The starting design was a nanobody (VHH) of 120 residues, modelled against a DUF370 domain-containing protein from Veillonella. Its CDR2 lay between a strand and a helix of the target, and its CDR3 rested along the same helix. All structures and binding effects described here were predicted by computation, and none was measured in an experiment.

Target sequence: MYLDVGFGYKLAVNEIYALLPINILSVKNLALEKRKQGKMIRATKGRKGRSLLLLKNGMVCVSAYTTDEIVNNIHELNIVNRNGGKLDDE

Starting nanobody: DVQLVESGGGLVQAGGSLGLSCAASGTDIRSGRMGWYRQAPGKQREMVATSIIFDILEYADSAKGRFTISRDNAKNTVYLQMNSLKPEDTAVYYCNYEIYYSRTSKDSYWGQGTQVTVSS

Numbering is sequential along each chain and follows no antibody scheme. In CDR2, L57 paired its backbone with target Y17 and L19, while I52, F54 and I56 gathered around target I74. In CDR3, I99 and Y100 met target H75, I79 and R82, and R103 formed a salt bridge with target E76. CDR1 added backbone hydrogen bonds from S31 to target N78 and R82. Each mutant was compared with the parent sequence, meaning the best design up to that point.

The first mutant combined I56Q, Y101W and S102A. Binder I56 had packed against target I16, A18 and I74, whereas Y101 and S102 only grazed target I79 and residues beyond it. The mutant scored far below the parent sequence and was dropped. It had no reliable binding pose. A polar glutamine among hydrophobic residues was a plausible cause, although the three swaps could not be separated.

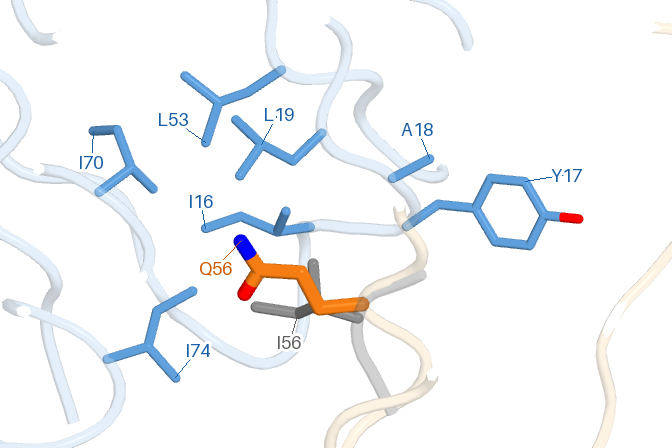
I56Q is laid onto the earlier pose near target I16, A18 and I74, with the old side chain gray, the new one orange and target residues blue. Each close-up shows one of several predicted models, with close polar atoms joined by dashes; only those that persist from model to model count as bonds in the text.

I53L changed a CDR2 residue that had rested against target N78. The swap was predicted to impair binding severely, and the parent sequence stayed. The nanobody could no longer be placed with confidence. Since leucine and isoleucine are hydrophobic isomers, shape probably mattered, perhaps the loss of the branch at the beta carbon, next to the backbone.

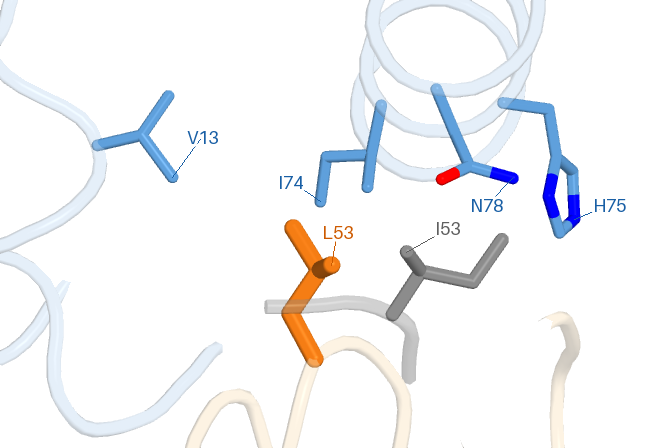
I53L is overlaid on the earlier pose beside target I74, H75 and N78.

F54I, I56S and I99L came together. Binder F54 had sat among target M1, V13, I74, L77 and N78, I56 against target I16, A18 and I74, and I99 against target R82. This combination came out far behind in the prediction. No convincing pose emerged. Shrinking both CDR2 side chains may have removed too much hydrophobic packing, but no single swap could be blamed.

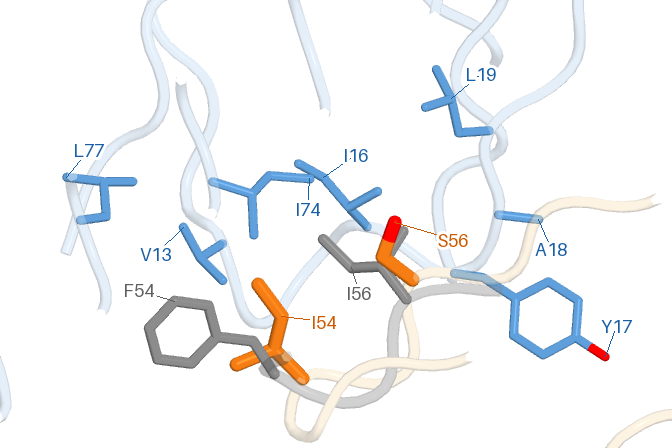
F54I and I56S are laid onto the earlier pose among target V13, I16, A18, I74 and L77.

E58V replaced a CDR2 glutamate that had lain close to another negative charge, target D68. The mutant was predicted to bind better and became the parent sequence. V58 packed against target L19 and V71, and binder Y59 gained a backbone hydrogen bond with the backbone of target L19. Binder I52 and I53 also reached target V71 and H75, respectively, while CDR1 lost the S31 hydrogen bonds and the packing of R33 on target H75. Valine probably helped by relieving the repulsion and supplying a hydrophobic side chain well suited to a strand.

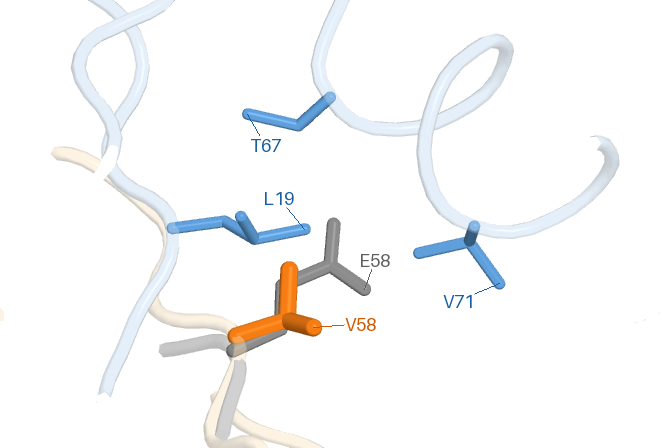
E58V is shown with target L19, T67 and V71.

The next mutant carried I53P, F54S and V58E. Binder I53 had touched target I74, H75 and N78, F54 had covered target M1, V13, I74 and N78, and V58 had met target L19 and V71. Together the swaps were expected to hurt binding badly, and none was kept. The pose became uncertain. Each offered a possible reason: proline constrains the backbone, serine lacks the ring, and glutamate restored the charge near target D68.

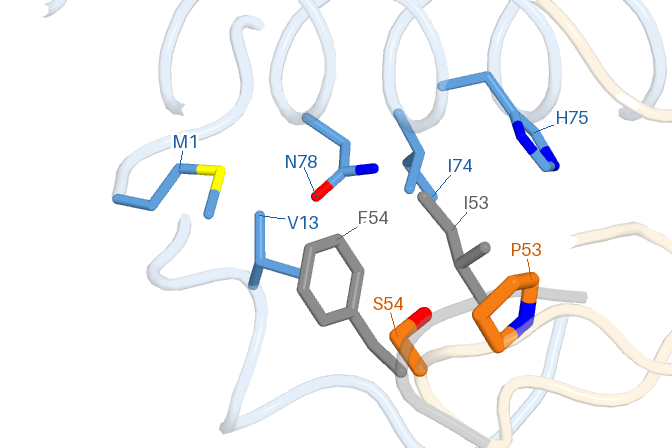
F54S and I53P are superimposed on the earlier pose with target M1, V13, I74, H75 and N78.

I53V and F54E were paired with Y101V. The two CDR2 residues had shared target I74 and N78, with F54 extending to target M1 and V13, while Y101 only brushed target I79. The prediction put this mutant far below the parent sequence. It yielded no dependable pose. A charge in place of the ring seemed the likeliest cause, and the effect of either valine remained unknown.

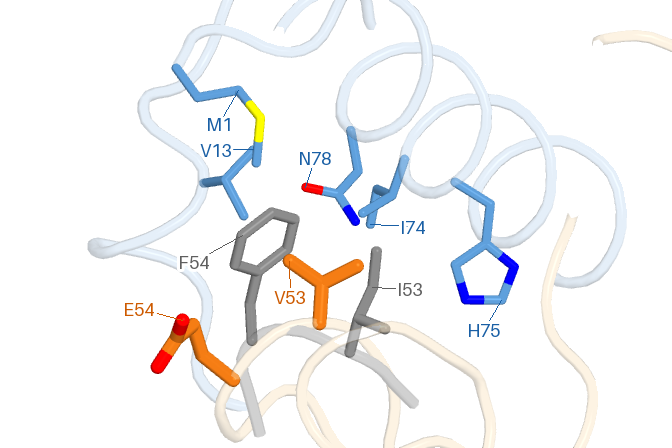
F54E and I53V appear beside target M1, V13, I74, H75 and N78.

F54E was then made alone, replacing the ring that lay against target M1, V13, I74 and N78. Predicted binding was far worse, so the swap was discarded. This change was enough by itself to leave the pose unresolved. Burying a carboxylate strips it of water, and this largely nonpolar patch probably offered little in return.

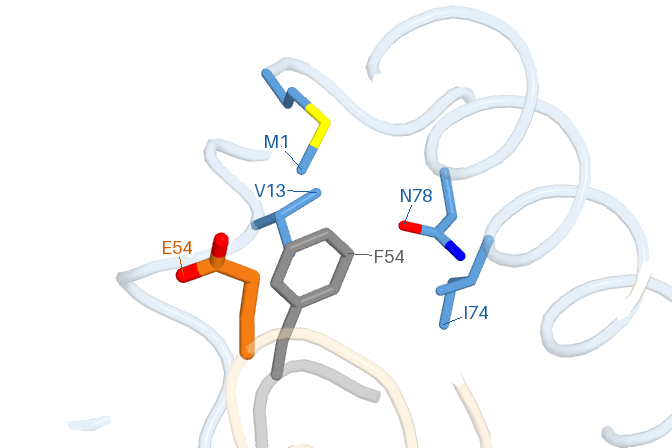
F54E is drawn with target M1, V13, I74 and N78.

I56N altered a side chain that, in the current parent sequence, packed against target I16 and L19. The mutant scored far below its parent. No trustworthy pose was found. Asparagine is close to isoleucine in size but polar, which suggested a need for hydrophobic contact here, consistent with the earlier mutants containing glutamine and serine.

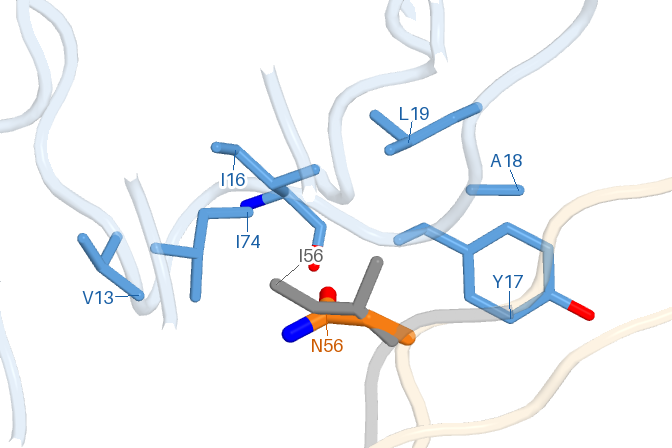
I56N is laid onto the earlier pose near target I16, A18, L19 and I74.

F54Y added a hydroxyl to the ring that touched target M1, V13, I74 and N78. The swap was predicted to improve binding and was carried forward alongside E58V. Y54 kept all of that packing and formed a hydrogen bond to target N78. Tyrosine apparently suited a site with a hydrophobic floor and a polar rim, because it added a polar group without giving up the ring.

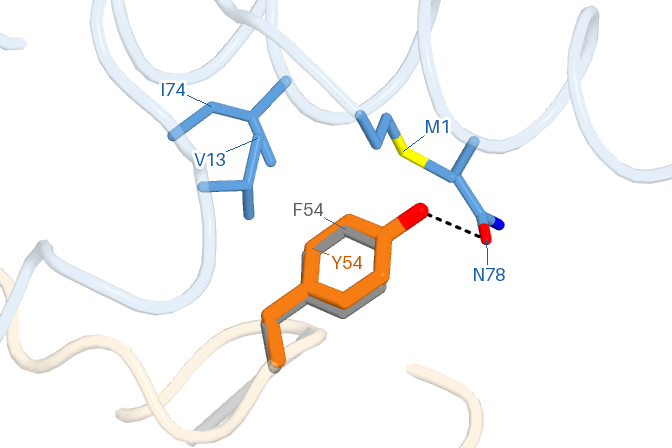
F54Y is shown among target M1, V13, I74 and N78.

R33K, I52L and I53T were introduced together. Binder R33 had only skimmed target V71 and H75, I52 had packed against target V71 and I74, and I53 against target I74, H75 and N78. The mutant came out ahead in the prediction, and all three swaps entered the parent sequence. K33 stayed peripheral, L52 kept the same partners, and T53 packed only on target N78. Binder Y54 lost its earlier hydrogen bond to target N78 but packed against target L77 and bonded to its backbone, and binder S31 regained its bond to target N78. Meanwhile, I56 lost contact with target L19, and V58 with target V71. CDR2 may have settled more favorably against the helix, though this mutant alone could not show which swap was responsible.

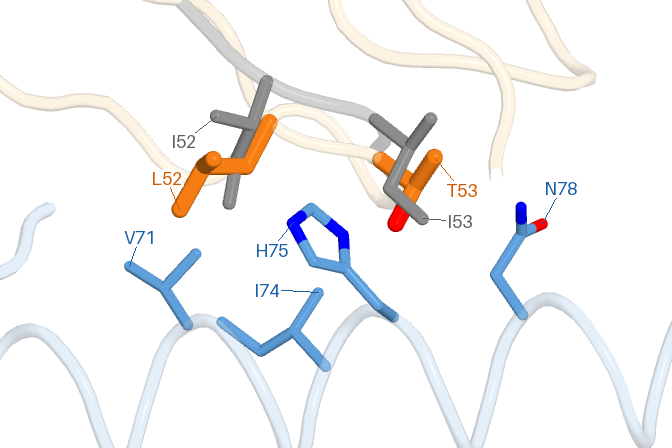
I52L and I53T are drawn against target V71, I74, H75 and N78.

In CDR3, Y100P replaced a tyrosine that had lain on target H75 and I79 and bonded through its backbone to target R82. The swap was expected to hurt binding greatly and was not kept. Proline nevertheless retained those contacts, while binder T53 gained a hydrogen bond to target N78 and Y54 lost its packing there. These changes did not readily explain so large a drop. Proline may have covered less of the helix or strained the loop.

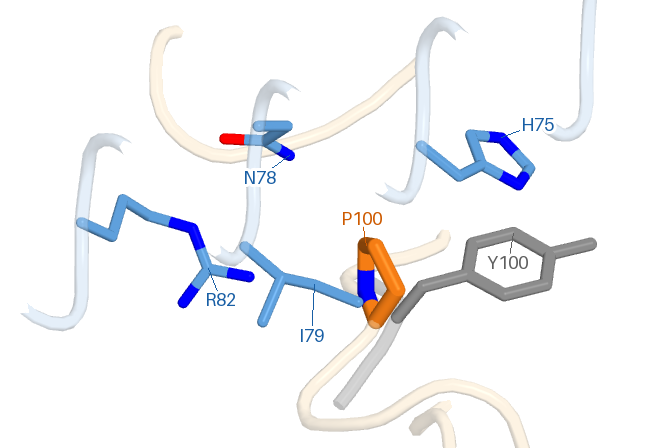
Y100P appears with target H75, N78, I79 and R82.

L52I restored the original residue where leucine had contacted target V71 and I74. The reversion scored far below the parent sequence, so leucine stayed. Isoleucine touched the same residues, but binder I56 lost target A18 and I99 lost target R82, while Y59 and K64 gained target L20 and V27, respectively. The different branching may have tilted the nanobody. This single swap showed that the predictions preferred leucine, at least alongside K33 and T53.

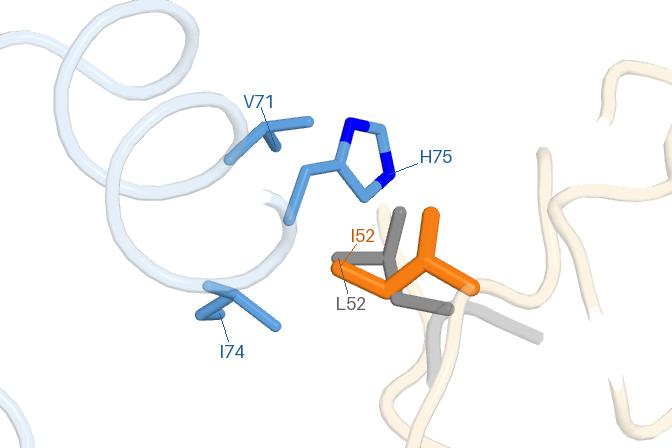
L52I is shown next to target V71, I74 and H75.

Another mutant combined L52Y, D55S and I99T. Binder L52 had sat against target V71 and I74, D55 had scarcely reached target Y17, and I99 had leaned on target R82. It was predicted to bind far worse. Its position on the target was uncertain. Tyrosine may have been too bulky for position 52, although the other swaps could have contributed.

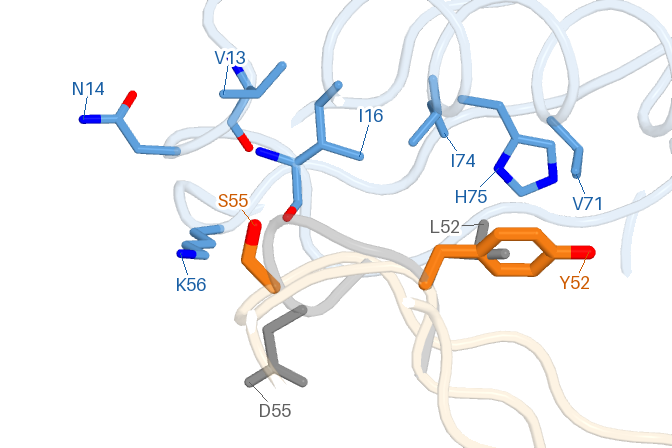
L52Y and D55S are overlaid on the earlier pose near target N14, I16, V71 and I74.

L57P changed the residue that paired its backbone with target Y17 and L19 and laid its side chain on Y17. The mutant fell far behind in the prediction. P57 packed against target Y17 and A18 and kept the bond with L19, but the bond with Y17 disappeared, as did the packing of binder R103 on target E76. Proline has no backbone NH to donate, so broken strand pairing was the likely reason.

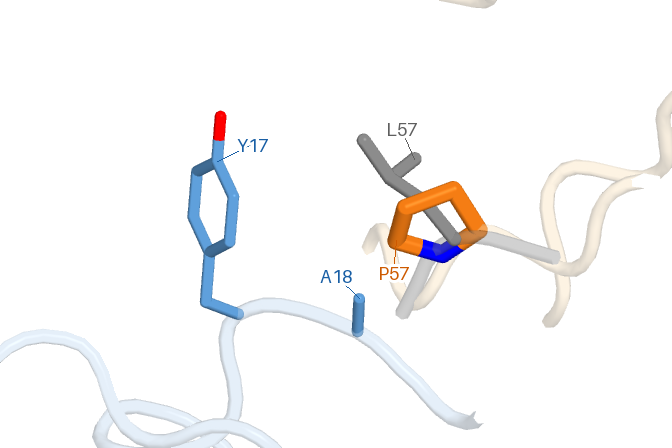
L57P is drawn beside target Y17 and A18.

L57Y put an aromatic ring in place of the same leucine, which had rested on target Y17. This mutant scored below the parent sequence, and leucine was retained. Y57 preserved both the backbone pairing and the packing on target Y17, so the contacts did not explain the loss.

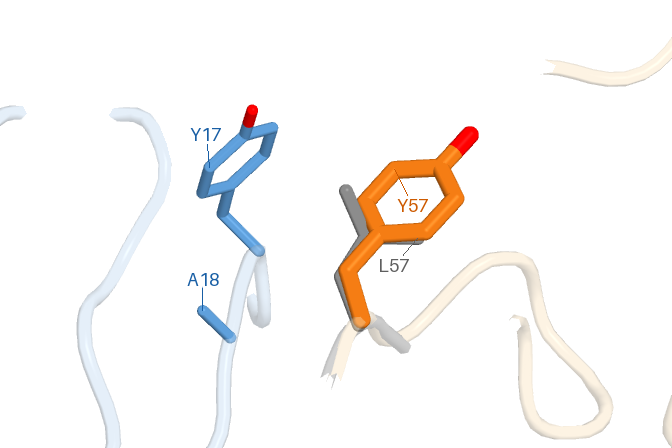
L57Y is shown with target Y17 and A18.

T53L enlarged a side chain that had packed only against target N78. It was predicted to impair binding sharply and was dropped. Leucine also reached target I74 and H75, but binder S31 lost its hydrogen bond to target N78, and Y54 lost both its packing and its hydrogen bond with target L77. Leucine seemed to make room for itself at its neighbors' expense. As with I53L, a beta-branched residue was preferred.

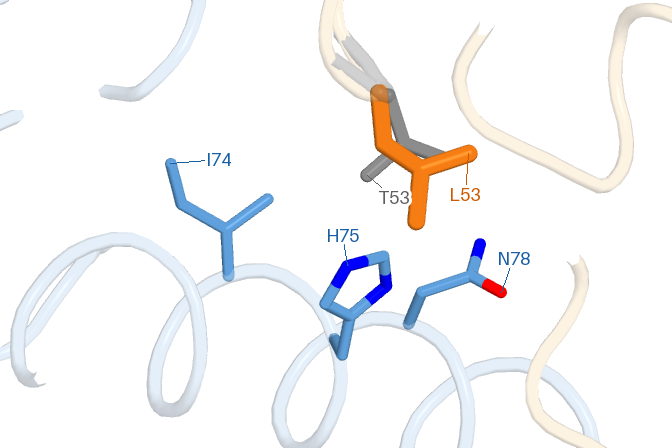
T53L appears against target I74, H75 and N78.

Y54E replaced the tyrosine that had packed against target V13, I74, L77 and N78 and bonded to the helix backbone. The mutant came out far behind in the prediction, leaving the parent sequence unchanged. No reliable pose remained. As with F54E, a charged side chain apparently could not stand in for the ring.

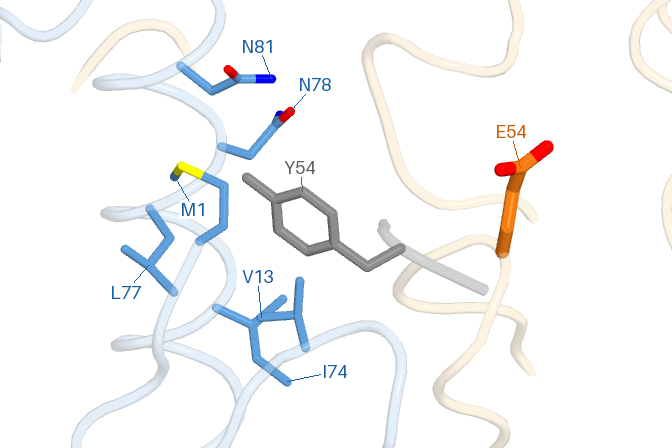
Y54E is laid onto the earlier pose among target M1, V13, I74, L77 and N78.

The best design overall carried R33K, I52L, I53T, F54Y and E58V. It was predicted to bind far better than the starting nanobody, and its interface was modelled with confidence.

Final sequence: DVQLVESGGGLVQAGGSLGLSCAASGTDIRSGKMGWYRQAPGKQREMVATSLTYDILVYADSAKGRFTISRDNAKNTVYLQMNSLKPEDTAVYYCNYEIYYSRTSKDSYWGQGTQVTVSS

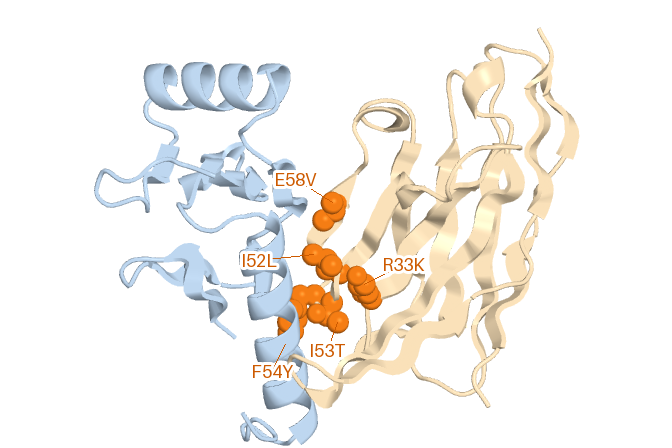
The whole final complex is shown with the target pale blue, the binder pale orange and the side chains that differ from the start as orange spheres.

Against this target, the predictions favored an interface carried by CDR2. Binder position 54 called for an aromatic ring against target V13, I74 and L77, preferably tyrosine, which could also hydrogen-bond to the helix. Around it, the best combination was leucine at 52 against target V71 and I74, a beta-branched residue such as threonine at 53, and hydrophobic isoleucine at 56 against target I16 and A18. Along the target strand, the predictions preferred leucine at 57 with its backbone pairing intact, and uncharged valine at 58. In CDR3, tyrosine was favored over proline at 100, while I99 and R103 made contacts whose value was never tested alone. The predictions disfavored glutamate at 54 or near target D68, polar residues at 56, and proline or tyrosine at 57. Even isoleucine at 52 in the improved design, or leucine at 53, carried a large predicted cost, so side-chain shape appeared to matter along with hydrophobicity.